Tuning a helical minibinder against a PRD domain-containing protein

The target, a PRD domain-containing protein from Eubacteriales, posed a problem of mixed chemistry. Its binding site interleaved hydrophobic side chains with charged and polar ones, so a binder had to cover greasy surface without burying polar groups that then lacked a partner. No structure or binding effect described here was measured; all are computational predictions.

Target sequence: MDRMAEVKERLKIMEDAGMISCGVSEFCMMAAGLILAEHPGADSDKLNMLITHLALAGERMEKGDTGEMQISQEVLDTVKEERVYPQACGISRKILECTTLKFTQAETDFLTVHLCNILM

Starting binder, 92 residues: GLSKEVEDEIEKLVEALEEAYEVDDEEEEEKIFEEVFEELDKFPDEEVQEIFLDAALRLIILYGDNAKKIENIMFKFHFKYVRRRERREREQ

The binder met the target through its third and fourth helices. Each mutant was compared with the reference, the best design up to that point, beginning with the starting binder. Mutations always refer to the binder.

1. Q49N and A56D in helix 3, with N72A in helix 4, were together predicted to be helpful. N49 still lay against target D45, while A72 gave up a hydrogen bond to the backbone of target Q70. Where alanine had made no steady contact, D56 formed a salt bridge with target R10 and a hydrogen bond to target H53, which also gained a hydrogen bond from binder E71. These polar pairings may explain the gain, although no mutation was isolated. All three were carried forward as the reference.

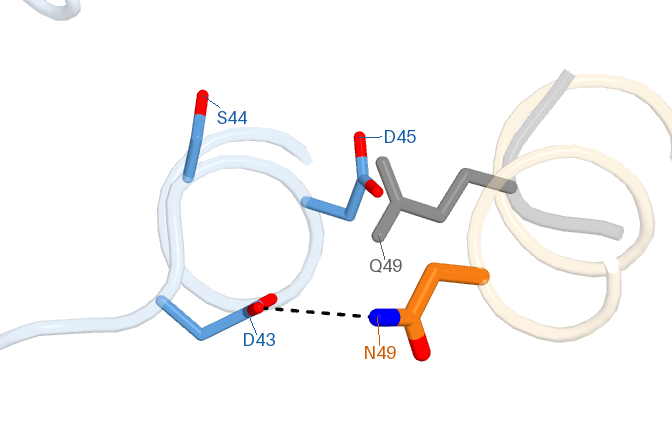
Q49N beside target D43, S44 and D45, with the old side chain gray, the new one orange and target residues blue. Throughout, dashed lines are the polar contacts of just the one model drawn; the text goes by what most predictions agree on, which may be fewer bonds.

2. The combination of I60F, F75L and H78V was predicted to be harmful. In helix 3, position 60 traded target H53 for M19. In helix 4, L75 kept target F110, V113 and H114 but lost N117, and V78 only grazed target M49, against which histidine had rested. Looser packing was a plausible cause, but the mutations could not be judged separately.

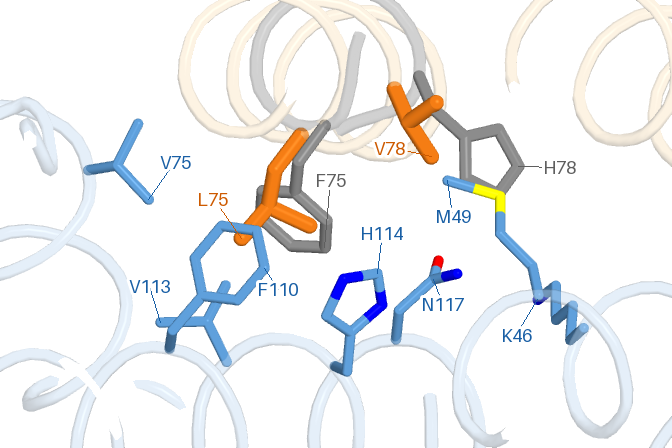
F75L and H78V among target M49, F110, V113, H114 and N117.

3. F79V, in helix 4, was predicted to be very harmful, and no reliable complex emerged. The phenylalanine had covered target V75, T78 and V79, a largely nonpolar patch that a short, branched side chain probably could not span.

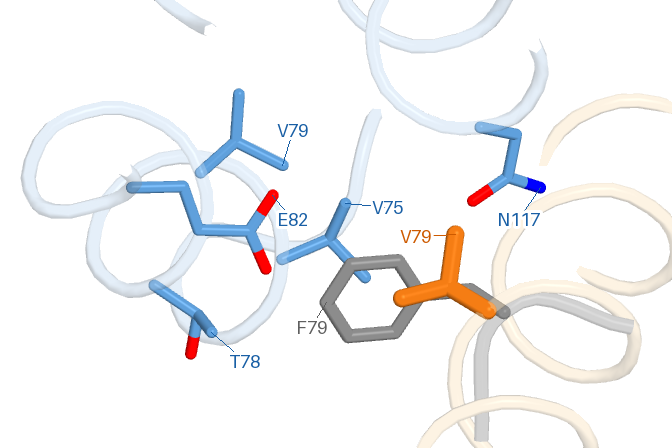
F79V, laid onto the reference pose, near target V75, T78 and V79.

4. Introducing D56N, E71M and F75Y together was predicted to be severely harmful. The binder could not be placed with confidence, so only the old contacts offered clues. The mutations removed the charges that had paired with target R10 and R60, and added a hydroxyl to a ring seated against target F110 and V113. Any of these could have contributed.

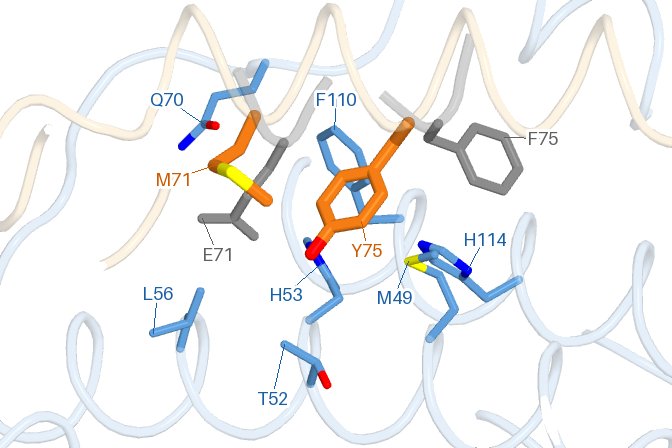
F75Y and E71M near target H53, L56, F110 and H114.

5. K76A, in helix 4, was predicted to be harmless, performing about like the reference without replacing it. Lysine had leaned on target S72, whereas alanine merely brushed target V75. Binder R83 also lost its contacts with target N117 and M120, apparently at little cost.

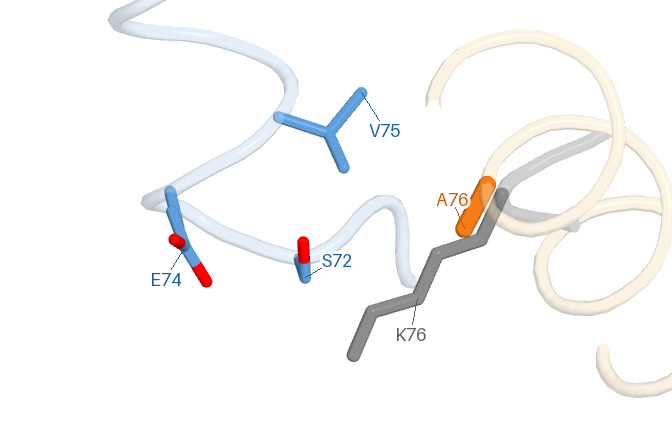
K76A beside target S72, E74 and V75.

6. For V82A, in helix 4, the prediction was very harmful, with no dependable binding arrangement. Valine had made only glancing contact with target K46 and M120, so the contacts did not explain so large an effect.

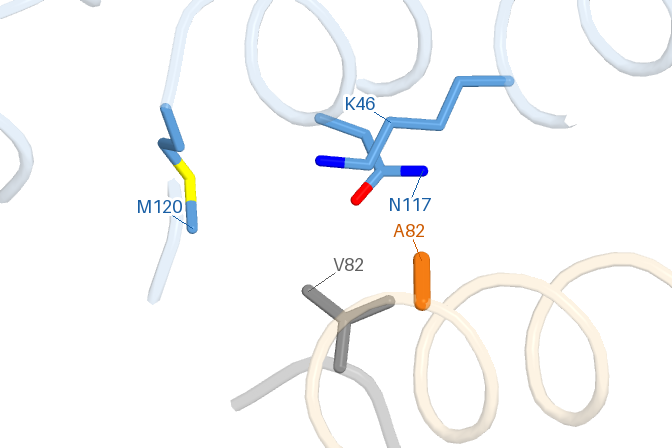
V82A near target K46, N117 and M120.

7. Adding a hydroxyl in helix 3 through F52Y was predicted to be harmful. Tyrosine pressed against target M49, which phenylalanine had hardly reached, but gained no hydrogen bond to the target. An unpaired hydroxyl may have been costly; closer contact was evidently no guarantee of improvement.

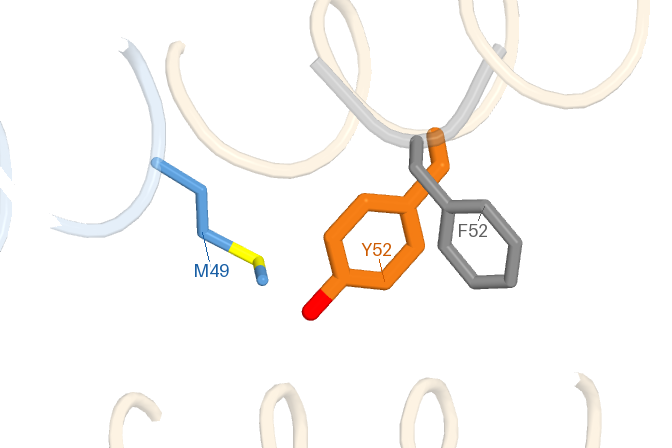
F52Y next to target M49.

8. E71Q, A72L and E86R, all in helix 4, were jointly predicted to be very harmful and gave no trustworthy pose. Glutamine could not preserve the salt bridge to target R60, leucine added bulk near target M69, Q70 and F110, and arginine reversed a charge beside target M120. Their individual effects remained unknown.

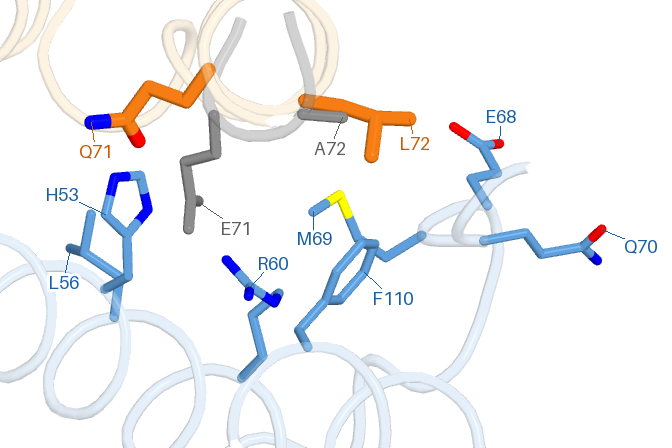
E71Q and A72L near target H53, R60, M69, Q70 and F110.

9. On its own, E71M was predicted to be strongly harmful. Methionine still lay against target H53 and L56, but it lost the hydrogen bond to H53, the salt bridge to R60 and the packing with M69 and F110. A flexible chain of similar length was not enough, suggesting that the carboxylate mattered.

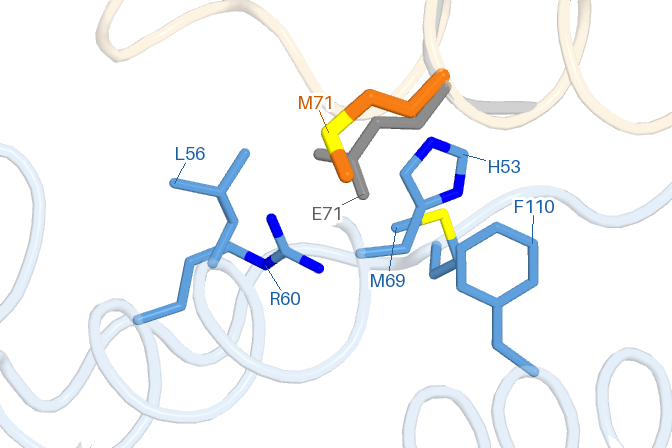
E71M among target H53, L56, R60, M69 and F110.

10. F79A was predicted to be very harmful, leaving the binder's placement uncertain. A lone methyl group could hardly cover target V75, T78 and V79. Together with the valine result, this suggested that the patch required a large hydrophobic side chain.

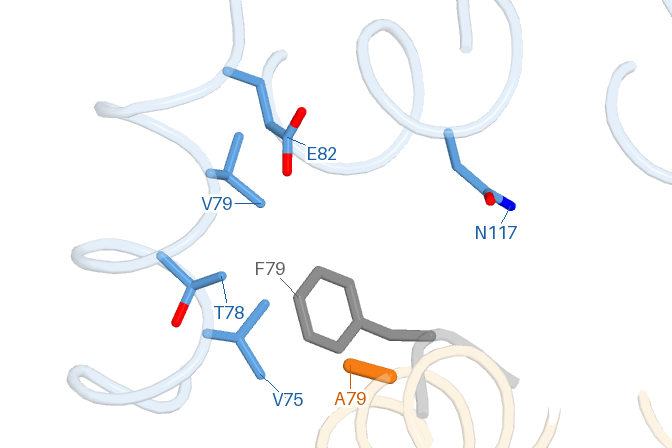
F79A facing target V75, T78 and V79.

11. The prediction for E71H was also very harmful, and no convincing complex formed. Histidine can make hydrogen bonds, but it offered no negative charge to target R60, and its ring may have fitted poorly beside target H53.

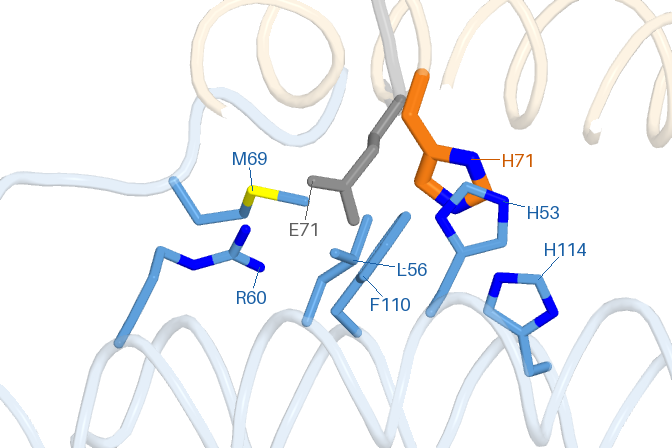
E71H, laid onto the reference pose, near target H53, L56 and R60.

12. With E71T, the effect was predicted to be severely harmful, again without a reliable pose. Threonine, short and neutral, was probably unable to link target H53 and R60 as glutamate had.

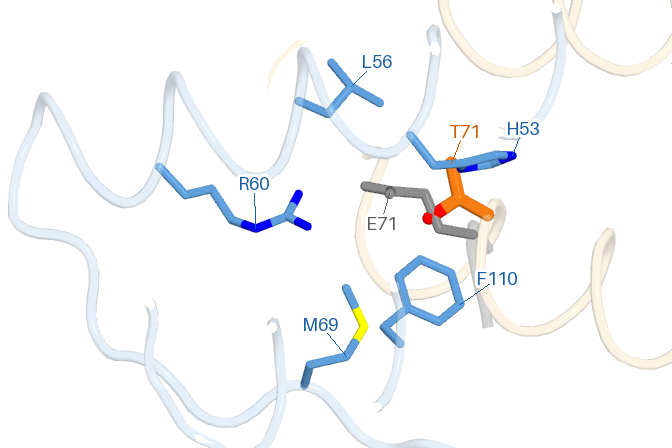
E71T near target H53, L56, R60 and F110.

13. E71Y was predicted to be very harmful, and the model settled on no clear arrangement. Tyrosine had length and a hydrogen-bonding tip, but no charge. Since neutral replacements of very different shapes had all fared badly, the missing carboxylate was the simplest shared explanation.

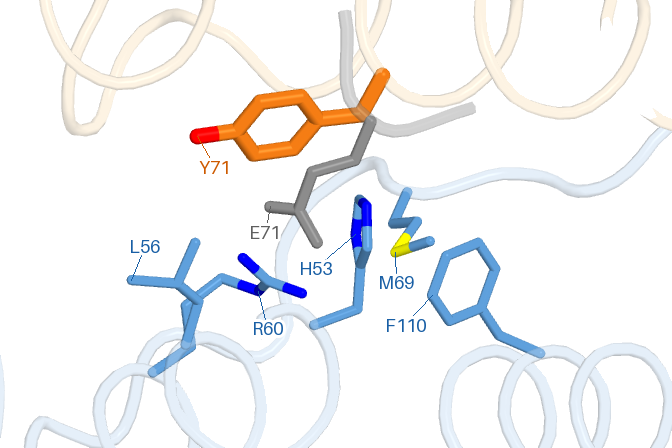
E71Y among target H53, L56, R60, M69 and F110.

14. Shortening a helix 3 side chain with L57V was predicted to be harmful. Both leucine and valine only skimmed target R10, so direct contacts did not explain the result. The salt bridge from neighboring binder D56 to R10 disappeared, and valine's weaker preference for helices may have shifted the local structure.

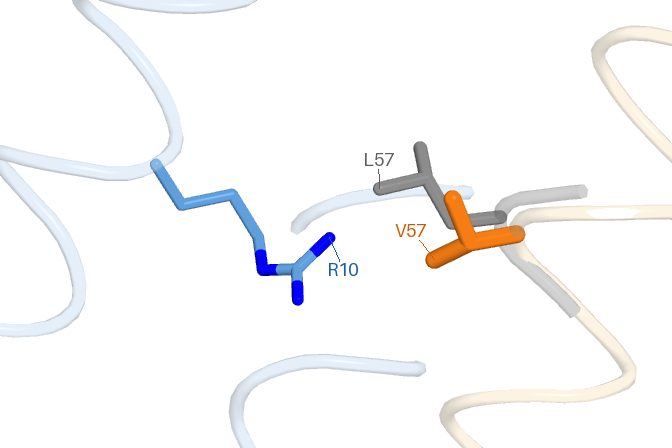
L57V beside target R10.

15. N49K, L57A and E71S were collectively predicted to be very harmful, with no credible placement on the target. They put a positive charge near target D45, shrank the side chain near target R10 and removed the partner of target R60. The last change might have sufficed, given the single mutations at position 71, but it was not isolated.

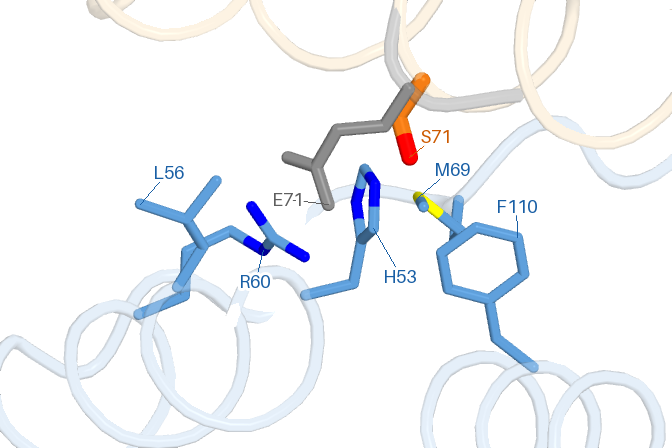
E71S, laid onto the reference pose, near target H53, L56 and R60.

16. E86L, in helix 4, was predicted to be helpful. Both side chains rested on target M120, and the glutamate had no salt bridge in the reference, although it had paired with target K46 in the starting design. Leucine plausibly made a better neighbor for methionine than an unpaired charge did. This mutant became the reference.

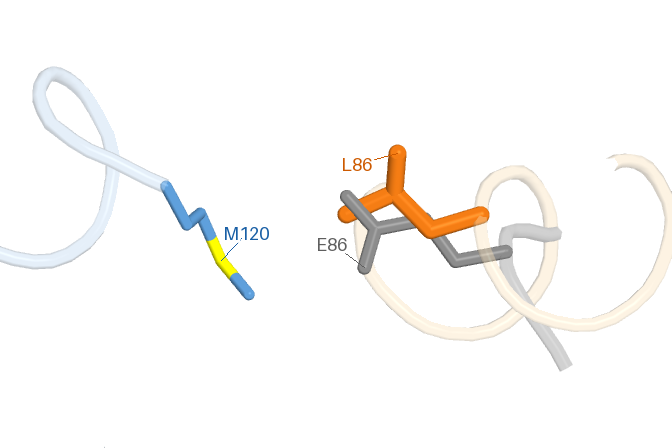
E86L next to target M120.

17. V82N was predicted to be helpful. Valine had just brushed target K46, N117 and M120, whereas asparagine formed hydrogen bonds with K46 and N117. Its amide probably made use of polar partners that neither valine nor alanine could satisfy. The mutation joined the reference, even though binder R85 now approached the like charge of target K46.

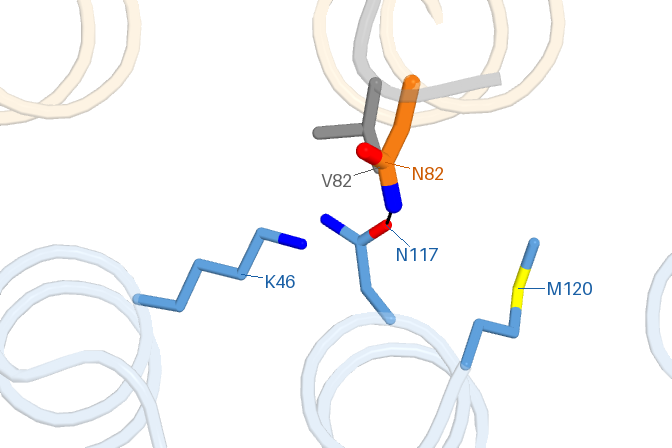
V82N among target K46, N117 and M120.

18. For F75Q, the predicted effect was helpful. Phenylalanine had contacted target V75, F110, V113, H114 and N117. Glutamine retained only F110 and V113, but added a hydrogen bond to the F110 backbone. That bond may have outweighed the lost packing, and the leucine tried earlier could not have supplied it. Elsewhere, binder H78 gained a hydrogen bond to target N117 and binder D56 lost its salt bridge to target R10. The mutation was kept.

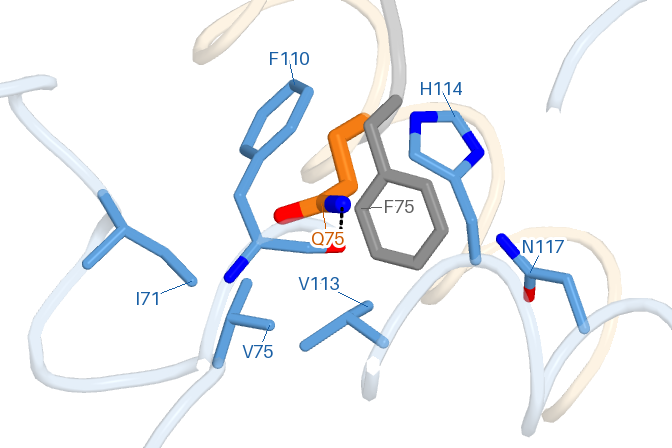
F75Q near target V75, F110, V113, H114 and N117.

The best design overall carried Q49N, A56D, N72A, F75Q, N82 in place of valine (V82N) and E86L. It was predicted to bind far better than the starting binder, through a confidently modelled interface.

Final binder: GLSKEVEDEIEKLVEALEEAYEVDDEEEEEKIFEEVFEELDKFPDEEVNEIFLDADLRLIILYGDNAKKIEAIMQKFHFKYNRRRLRREREQ

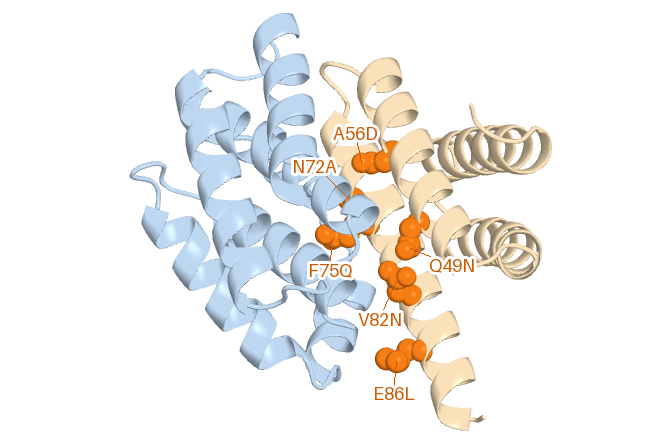
The final complex, with the target pale blue, the binder pale orange and side chains that differ from the start shown as orange spheres.

What the predictions favored against this target was, above all, two anchors on binder helix 4. One was a glutamate at position 71, pairing with target R60 and H53. The other was a large hydrophobic side chain at position 79, phenylalanine here, covering target V75, T78 and V79.

Around these anchors, the predictions favored amides at binder positions 75 and 82, hydrogen-bonding to the target's F110 backbone and N117 respectively, and leucine at position 86, near target M120. Binder D56, facing target H53, and N49, facing target D43 and D45, belonged to the favored design but were supported only as part of a group. Binder K68, K80 and R83 supplied further salt bridges to target D65, E74 and E82, though they were never varied, and position 76 tolerated alanine.

The changes to avoid in the binder, by these predictions, were neutral replacements at 71, small side chains at 79, alanine at 82, valine at 57 and tyrosine at 52.